Reshaping an antibody against a helix-turn-helix regulator

The surface this antibody Fv covers is a short helix with exposed aromatic side chains, the loops at either end, and part of a second helix. It belongs to a helix-turn-helix transcriptional regulator from Mycobacteriales. Every structure and binding outcome here comes from computation, with nothing measured.

Target: MGEVREAVERDDDDDIIRVPEVARMTGAPQGSVRYWDSTGVGPPSFKLQGRRVYRRGAVRRWIEQQEQAAADQRGGGDAA

Starting design: VH: DVQLQESGPGLVKPSQSLSLTCTVTGYSITSGHVWNWIRQFPGNELEWMGYISYDGYIDYNPSLKSRISITRDTSKNQFFLQLNPVTTEDTATYYCARDNNRRSPQLYWGQGTLVTVSA VL: DIKMTQSPSLMSASPGEKVTMTCSASSSVIFVYWYQQKPRSSPKPWIYLVSNLASGVPARFSGSGSGTSYSLTISSMEAEDAATYYCQQGTRLPLTFGAGTKLEIK

Folding the sequences together gives this model.
């Protein structure tokens, strides 16, 4: 019986959003976002009443993962 | 085992329409992936032309503007390219290709078919 | 459109030499792929998502890079590695390819 303590209600992580908002969040055109989803490299999506949607928090986490992957790859070039 | 095979006329006259078929075996084109057309010019330059996704969404290279149409026939497990009108600059080897989802999300190419556009 | 610039356009290497070729993007990308193409054959998947080897690709190949700068490296050249290698970005539509690096055996 745990209490909900660290729930972030002012954080909109649980909002259901669609491709136009994902495009705005990522800075990518809508066509690119659709391509990422269709090829399985983009943020997690799911069908809700026949529409492809995302959780805002999942998109944020995906963006953070891309930032971390880029940082890790950059480090590979610094060997003395 | 998924196979992609391009087919269509190898010779087309300028100002006419180029029509190609990609026949897919071993996987239903409505079950996943994006289904692409790509061409390789003489001199080896590659150009992505567009795709139709498993759920029927279509997107085109802006460089081909209103000349291109990609369609499919899901009952035959085929997708199609139409380019109209063509010029001699459309001479190329045409490939269909699919991505391979999360496991290896890069393009897997058919054998290619040479299309020559000449008077 | 994101332009992919490969360098050099042509290079040669003797068996056993280390080979490095580069691919530069006109703006930052995150999904980068490499293909190997031999004469009269279609391109084959070679490296996906920057650094992962496609199935059947020898361990002497590697990929690295981030942002706008990417490379393919062969630690020790073998005769069968002679081919043209293309980079491709999958970050933004239209998908775009480099012009290729033709690698020859000396």
């Amino acid at each position: 019986m745990g209490e909900v303590r660290e729930a972030v209600e002012r954080d909109d992580d649980d909002d259901i959003i669609r491709v136009p908002e994902v495009a705005r969040m990522t800075g990518a055109p809508q066509g690119s976002v659709r391509y990422w989803d269709s090829t399985g490299v983009g943020p997690p999506s799911f069908k809700l009443q026949g529409r492809r949607v995302y959780r805002r928090g999942a998109v944020r986490r995906w963006i953070e993962q891309q930032e971390q992957a880029a940082a890790d790859q950059r480090g590979g070039g610094d060997a003395a | 085992d998924v196979q992609l095979q391009e087919s269509g006329p190898g010779l087309v006259k300028p100002s006419q329409s180029l029509s190609l078929t990609c026949t897919v075996t071993g996987y239903s084109i409505t079950s996943g992936h994006v289904w692409n057309w790509i061409r390789q010019f003489p001199g080896n330059e590659l150009e992505w032309m567009g795709y139709i996704s498993y759920d029927g969404y279509i997107d085109y290279n802006p460089s081909l503007k209103s000349r291109i149409s990609i369609t499919r026939d899901t009952s035959k497990n085929q997708f199609f390219l139409q380019l109209n009108p063509v010029t001699t600059e459309d001479t190329a080897t045409y490939y269909c290709a699919r991505d391979n989802n999360r496991r290896s999300p890069q393009l897997y190419w058919g054998q290619g078919t040479l299309v020559t556009v000449s008077a | 459109d994101i332009k992919m610039t490969q360098s050099p356009s042509l290079m040669s290497a003797s068996p056993g030499e280390k080979v490095t070729m580069t691919c530069s993007a006109s703006s930052s990308v995150i999904f980068v792929y490499w293909y190997q193409q031999k004469p009269r054959s279609s391109p084959k998947p070679w490296i996906y998502l920057v650094s992962n080897l496609a199935s059947g690709v020898p361990a002497r190949f590697s990929g690295s890079g981030s942002g706008t700068s990417y490379s393919l490296t062969i630690s020790s050249m073998e005769a069968e590695d002679a081919a043209t290698y293309y980079c491709q970005q999958g970050t933004r539509l239209p998908l775009t390819f480099g012009a290729g690096t033709k690698l020859e055996i000396k």

HC and LC denote the antibody's heavy and light chains, each numbered sequentially rather than by an antibody scheme. Each step mutates the baseline, the best design so far, and is compared with it.

Problem: HC V34 in CDR-H1 rests against target S38 and T39. In CDR-L1, LC I30 meets target Q66 and LC Y33 grazes target V41. What do HC V34->W, LC I30->F and LC Y33->W do together?

Solution: Predicted affinity decreases sharply, and the model cannot place the antibody reliably. Three larger side chains may overcrowd the interface, though none can be singled out.

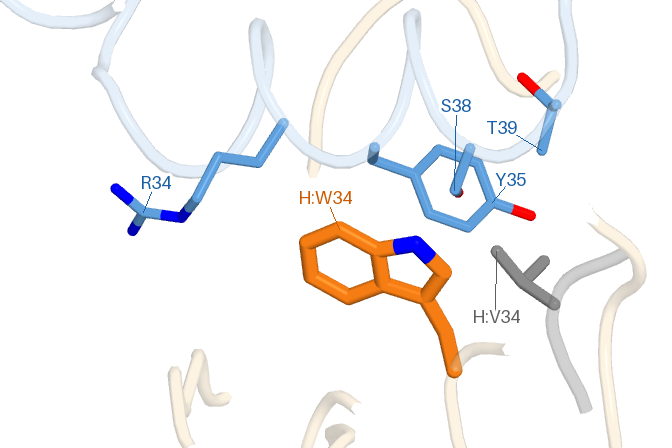
HC V34->W beside target R34, Y35, S38 and T39, with old side chains gray, new ones orange and the target blue in all close-ups. These views use one predicted model apiece and draw its polar contacts as dashes; some don't hold up in repeat predictions, and the text doesn't count them.

Problem: HC Y51 in CDR-H2 lies against target Y35, HC N101 in CDR-H3 brushes target T39 and G40, and LC F31 in CDR-L1 covers target W36 and V41. How do HC Y51->F, HC N101->K and LC F31->W fare?

Solution: Predicted affinity decreases. The modelled complex is too uncertain for its contacts to explain why.

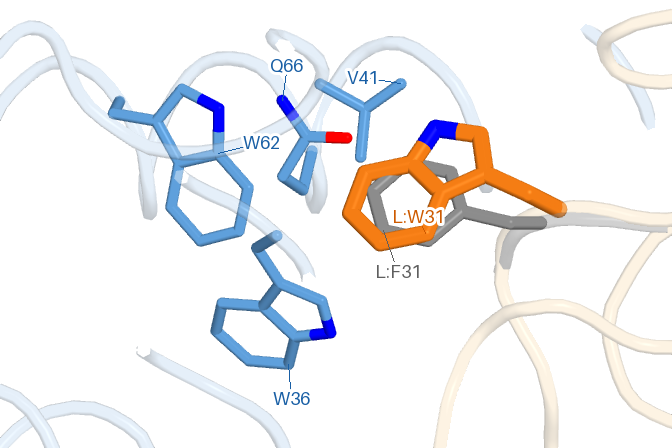
LC F31->W with target W36, V41, W62 and Q66.

Problem: HC Y57 in CDR-H2 leans on and hydrogen-bonds to target R34. LC L93 in CDR-L3 sits against target G31 and Y35, its backbone bonded to target S32. What follows from HC Y57->L and LC L93->D?

Solution: The decrease in predicted affinity is large, and no dependable binding mode emerges. Leucine cannot make the tyrosine's hydrogen bond, and aspartate puts a charge where a nonpolar side chain packed. Either could contribute.

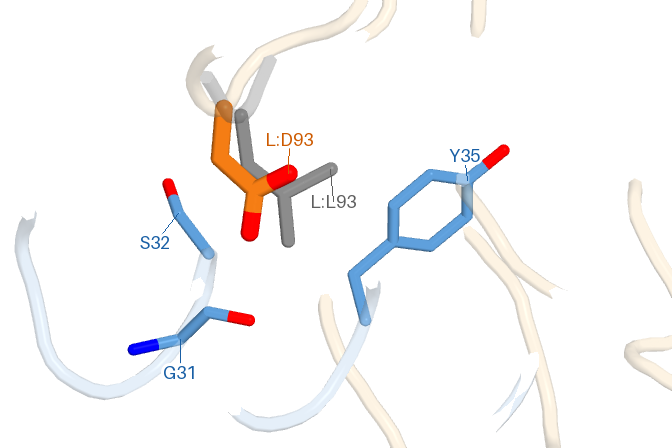
LC L93->D overlaid on the baseline pose, with target G31, S32 and Y35.

Problem: HC N100 in CDR-H3 has no lasting target contact. In CDR-L3, LC G90 skims target Y35 and W36, while LC R92 lies on target A28 and P29 and hydrogen-bonds to the backbone of target G27. What about HC N100->G, LC G90->K and LC R92->L?

Solution: Predicted affinity increases, making this the baseline. LC K90 packs against target Y35, LC L92 keeps target A28 but gives up the hydrogen bond, and HC G100 just reaches target T39. LC L49 replaces HC P105 against target V41. Lysine's long hydrocarbon stem may fill space that glycine left empty, although the three mutations share the credit.

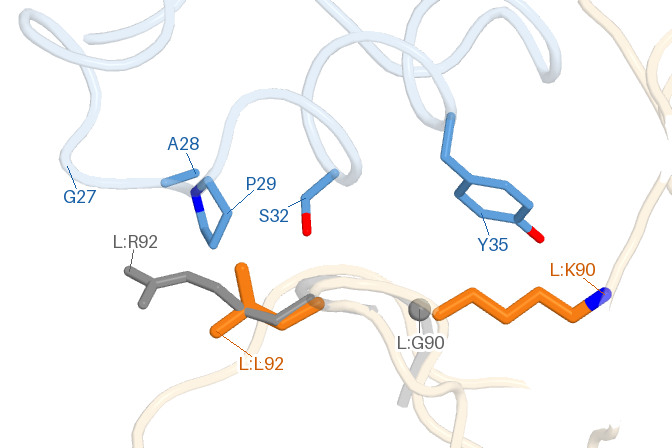
LC R92->L and G90->K with target G27, A28, P29, S32 and Y35.

Problem: HC Y51 still contacts target Y35, and LC F31 still covers target W36 and V41. What do HC Y51->F and LC F31->W do on this baseline?

Solution: Predicted affinity increases, and both are carried forward. HC F51 stays on target Y35, while LC W31 keeps the old contacts and adds target W62, though LC L49 loosens from target V41. The larger ring plausibly spans more of this hydrophobic patch. Both mutations appeared in the second step, with a third mutation and a different baseline, so context matters.

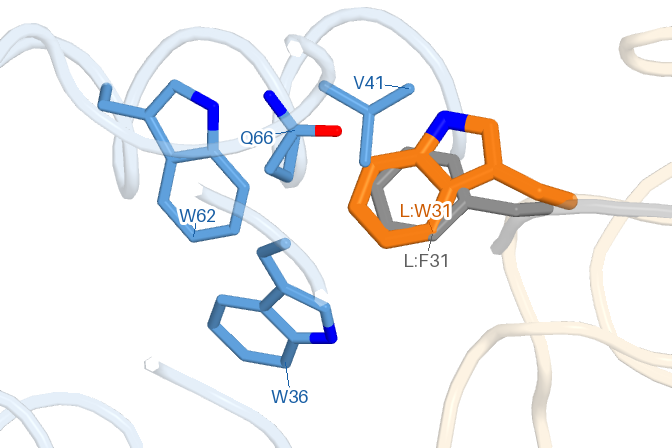
LC F31->W among target W36, V41, W62 and Q66.

Problem: HC Y57 now simply packs against target R34, and HC N101 against target T39. What is the effect of HC Y57->R and HC N101->K?

Solution: Predicted affinity is essentially unchanged, so the baseline stands. Both new residues keep their partners, although HC R57 brings positive charge close to target R34. HC R102 gains a backbone-to-backbone hydrogen bond with target T39, and HC V34 leaves that residue. Gains and costs may cancel.

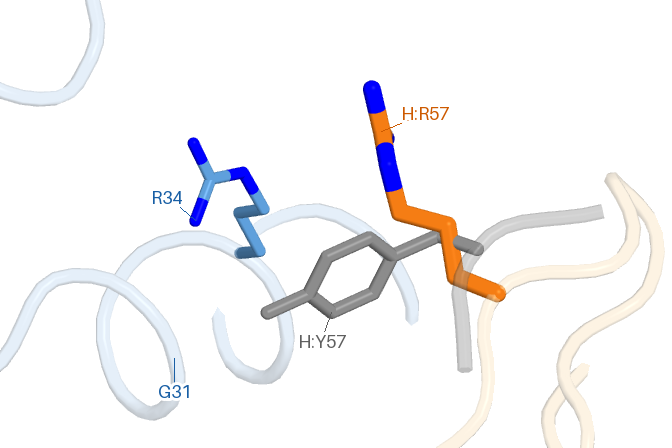
HC Y57->R near target G31 and R34.

Problem: HC Y57 and N101 have those same partners, and HC L107 in CDR-H3 has no steady contact with the target. What happens with HC Y57->R, HC N101->K and HC L107->E?

Solution: Predicted affinity increases, and all three enter the baseline. The contacts resemble those of the previous step, with HC V34 also leaving target S38 and HC D99 leaving target T39. HC L107->E is the only difference between the two variants, yet the glutamate makes no steady target contact either. Its benefit may be indirect, perhaps through loop shape or overall charge.

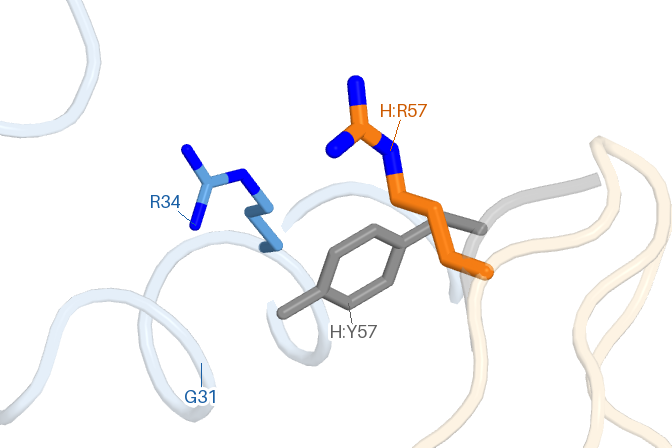
HC Y57->R alongside target G31 and R34.

Problem: HC F51 and LC L95, in CDR-L3, both press on target Y35. How does the design respond to HC F51->V and LC L95->I?

Solution: Predicted affinity decreases steeply. LC I95 still meets target Y35, but HC V51 no longer holds any target contact. Losing an aromatic neighbor of that tyrosine is the likelier cause, though isoleucine's different branching could also matter.

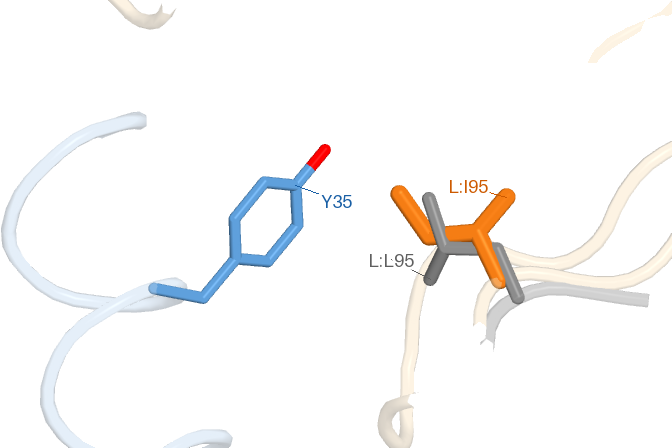
LC L95->I next to target Y35.

Problem: HC D59 in CDR-H2 grazes target G31, LC W31 spans target W36, V41 and W62, and LC L49 in CDR-L2 brushes target V41. Where do HC D59->E, LC W31->Y and LC L49->F lead?

Solution: They bring a large decrease in predicted affinity. HC E59 remains marginal. LC Y31 and F49 both pack against target V41, and the tyrosine hydrogen-bonds to its backbone, but position 31 loses both target tryptophans. HC D99 also stops packing on target Y35. The new contacts apparently cannot replace the lost ones.

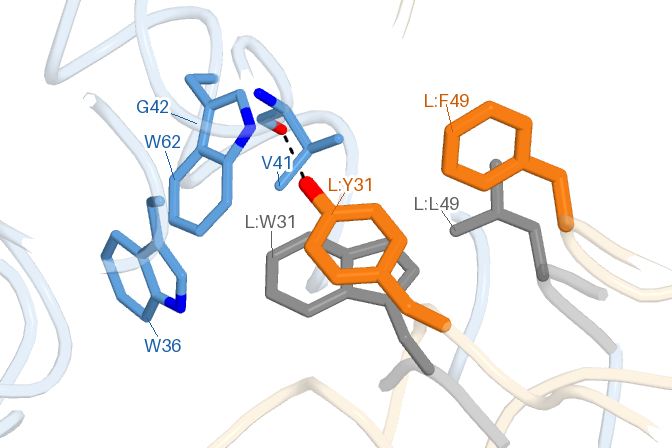
LC W31->Y and L49->F with target W36, V41, G42 and W62.

Problem: HC S53 in CDR-H2 only just meets target S38, and HC S104 in CDR-H3 has no regular partner on the target. What comes of HC S53->A and HC S104->N?

Solution: Predicted affinity holds about level, and neither is kept. The contacts stay as they were, suggesting that these peripheral positions tolerate modest changes.

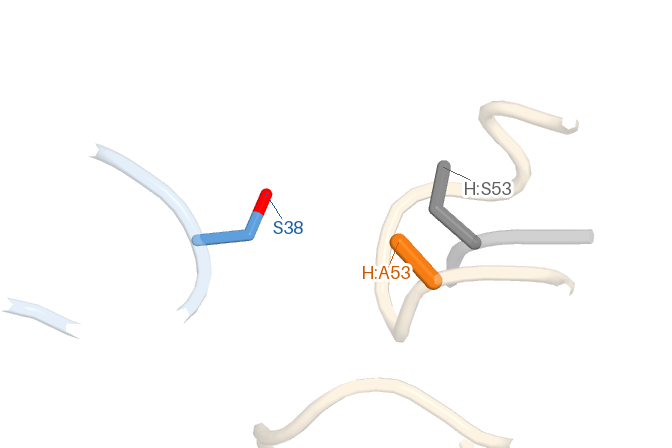
HC S53->A beside target S38.

Problem: HC F51 sits on target Y35, and LC W31 on target W36, V41 and W62. What if HC F51->Y and LC W31->F restore the starting residues?

Solution: Predicted affinity decreases. HC Y51 keeps target Y35, but LC F31 falls short of target W62. Framework residue LC S66 picks up target A70. This mirrors the fifth step and again points to the tryptophan's reach, although the pair still changes together.

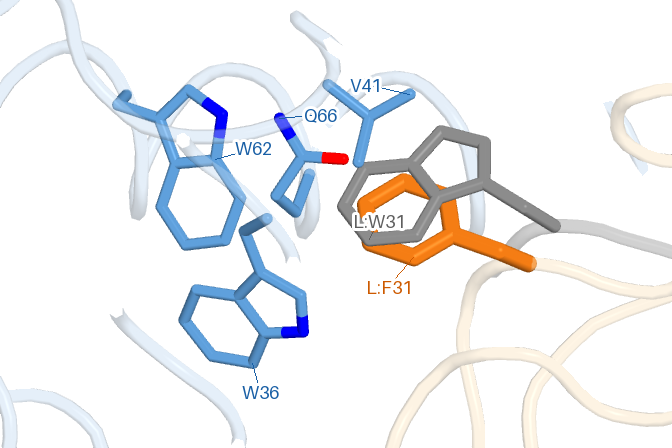
LC W31->F with target W36, V41, W62 and Q66.

Problem: HC G100 lightly touches target T39, and HC K101 packs against it. What do HC G100->L and HC K101->D change?

Solution: Predicted affinity barely moves, and the baseline stays. HC L100 remains at the fringe, while HC D101 only skims target S38, T39 and G40. Tolerance of both added bulk and a reversed charge suggests that neither side chain is central.

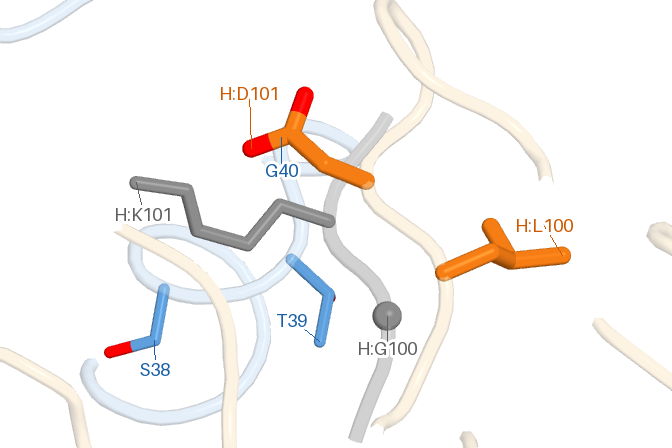
HC K101->D and G100->L near target S38, T39 and G40.

Problem: HC D99 in CDR-H3 hydrogen-bonds to and packs against target Y35. LC L92 now just brushes target A28, P29, S32 and W36. How do HC D99->Y and LC L92->P perform?

Solution: Predicted affinity decreases greatly, leaving no trustworthy pose. Tyrosine removes a compact hydrogen-bond acceptor, and proline may distort CDR-L3, whose neighboring residues bond to the target through their backbone.

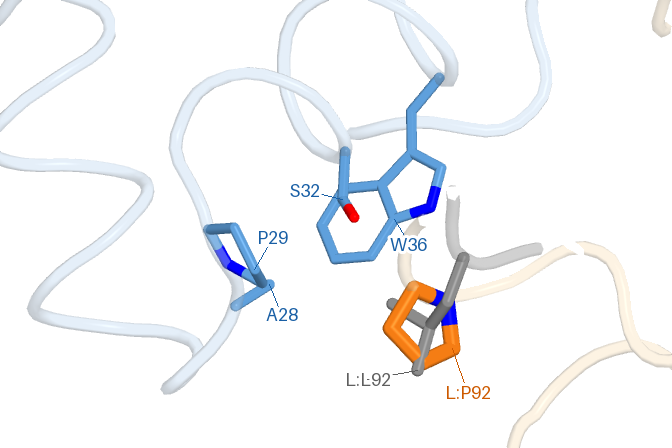
LC L92->P with target A28, P29, S32 and W36.

Problem: LC K90 lies along target Y35, and LC L92 makes those same light contacts. What results from LC K90->P and LC L92->R?

Solution: There is a large decrease in predicted affinity, despite new packing by LC I30, L49 and V50. LC R92 recovers its hydrogen bond to the backbone of target G27 and its contact with target P29. However, LC P90 only grazes target Y35 and W36, and HC D99 loses its packing on that tyrosine. A looser fit there probably outweighs the additions.

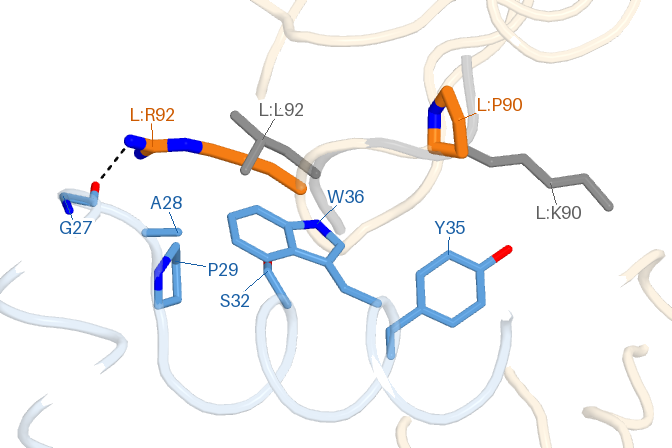
LC L92->R and K90->P with target G27, A28, P29, S32, Y35 and W36.

Problem: HC K101 contacts target T39, while LC K90 and L95 flank target Y35. What is the outcome of HC K101->G, LC K90->F and LC L95->W?

Solution: Predicted affinity decreases heavily, and the antibody's placement becomes uncertain. Since HC position 101 tolerated other changes, two bulky rings crowding target Y35 are the more plausible cause.

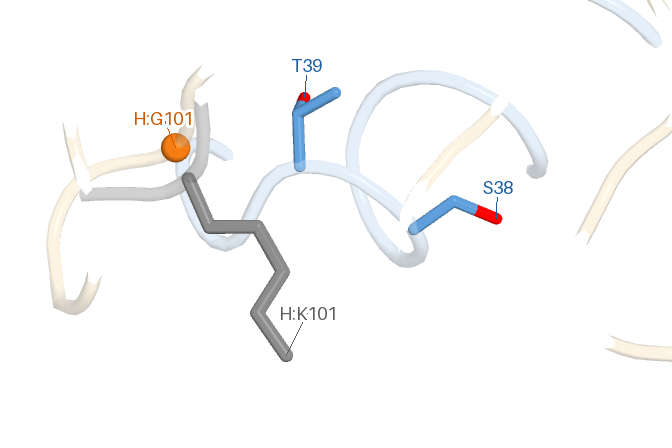
HC K101->G overlaid on the baseline pose, with target S38 and T39.

Problem: HC D99 hydrogen-bonds to target Y35, and the backbones of HC R102 and LC T91 bond to target T39 and W36, respectively. What happens after HC D99->Y, HC R102->W and LC T91->Y?

Solution: Predicted affinity decreases by a wide margin. Both backbone bonds survive, HC W102 adds packing on target G40, and LC Y91 on target W36. HC Y99, however, hardly meets target Y35 and loses the hydrogen bond. Both variants carrying HC D99->Y fare poorly, which implicates it without isolating it.

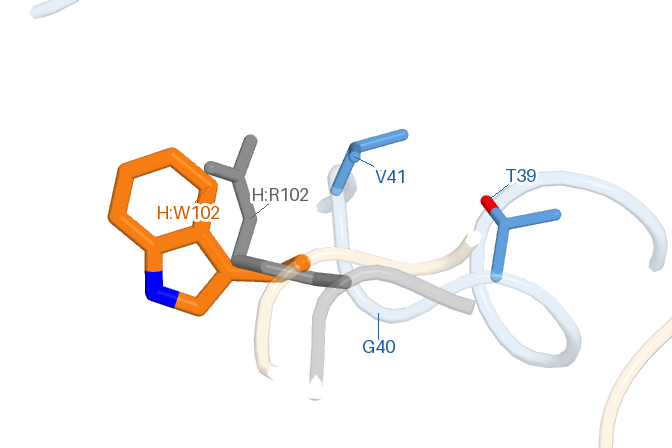
HC R102->W with target T39, G40 and V41.

Problem: HC D59 skims target G31, HC R102 bonds backbone to backbone with target T39, and LC W31 covers target W36, V41 and W62. What do HC D59->N, HC R102->K and LC W31->R bring?

Solution: A steep decrease in predicted affinity follows, with no reliable pose. The HC mutations are fairly conservative, so suspicion falls on the charged arginine facing a hydrophobic patch.

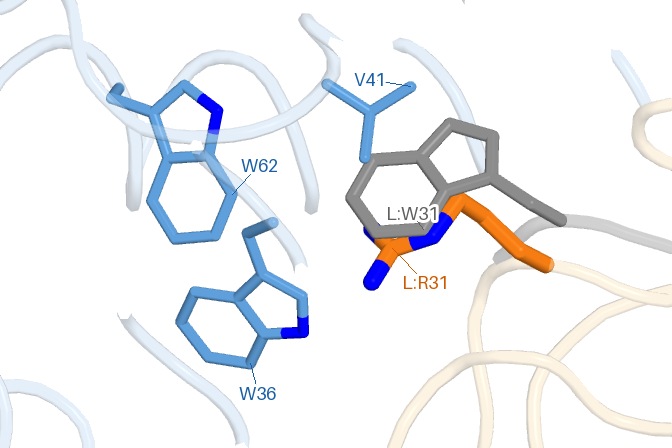
LC W31->R with target W36, V41 and W62.

Problem: LC W31 occupies that same patch, and LC K90 rests on target Y35. How do LC W31->I and LC K90->L compare?

Solution: Predicted affinity decreases sharply, and the model finds no convincing placement. Both replacements are hydrophobic but shorter and branched, suggesting that reach and shape matter as well as greasiness.

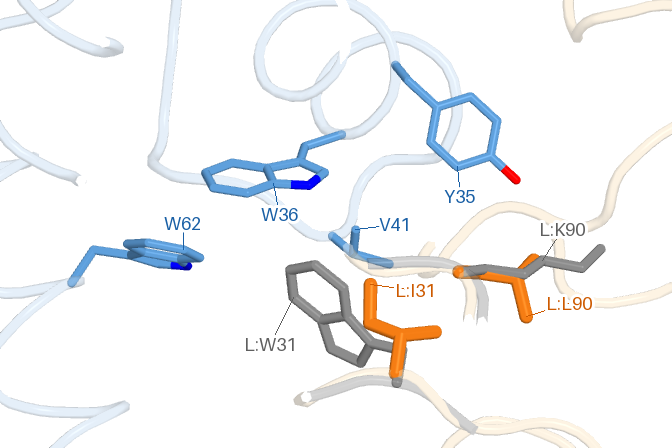
LC W31->I and K90->L overlaid on the baseline pose, with target Y35, W36, V41 and W62.

The best design is the baseline from the seventh step. It carries HC Y51->F, Y57->R, N100->G, N101->K and L107->E, plus LC F31->W, G90->K and R92->L. Its predicted affinity is far above that of the start, and its interface is modelled with confidence.

Final design: VH: DVQLQESGPGLVKPSQSLSLTCTVTGYSITSGHVWNWIRQFPGNELEWMGFISYDGRIDYNPSLKSRISITRDTSKNQFFLQLNPVTTEDTATYYCARDGKRRSPQEYWGQGTLVTVSA VL: DIKMTQSPSLMSASPGEKVTMTCSASSSVIWVYWYQQKPRSSPKPWIYLVSNLASGVPARFSGSGSGTSYSLTISSMEAEDAATYYCQQKTLLPLTFGAGTKLEIK

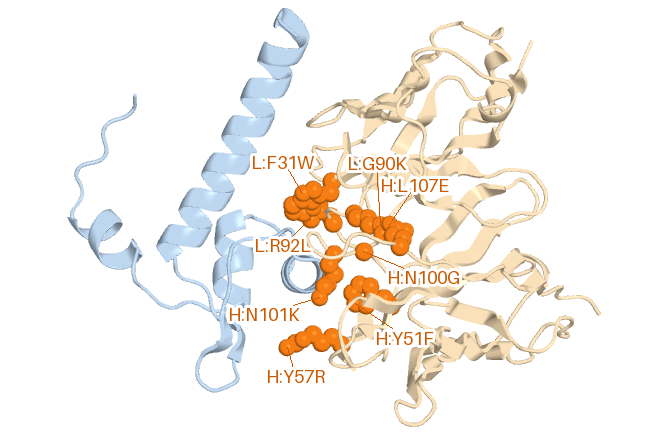
The whole final complex, with the target pale blue, the antibody pale orange and side chains that differ from the start as orange spheres.

The predictions favor a binder that encloses target Y35, with a ring at HC 51, a hydrogen-bonding aspartate at HC 99, a long unbranched lysine at LC 90, and leucines at LC 93 and 95. For target W36, V41 and W62, they favor tryptophan at LC 31, the only residue tried that is seen to span the whole patch. Backbone hydrogen bonds from LC 91, LC 93 and HC 102 to target W36, S32 and T39 complete the interface. HC 53, 100, 101 and 104 appear more forgiving, while glutamate at HC 107 helps for reasons the contacts do not show.

Because mutations came in groups, the cautions are inferences. The predictions argue against crowding target Y35 with extra rings or removing its close neighbors, against proline at LC 90 or 92, and against smaller or charged residues at LC 31. Extra contacts at the rim do not appear to make up for a looser hold on the target's exposed aromatics.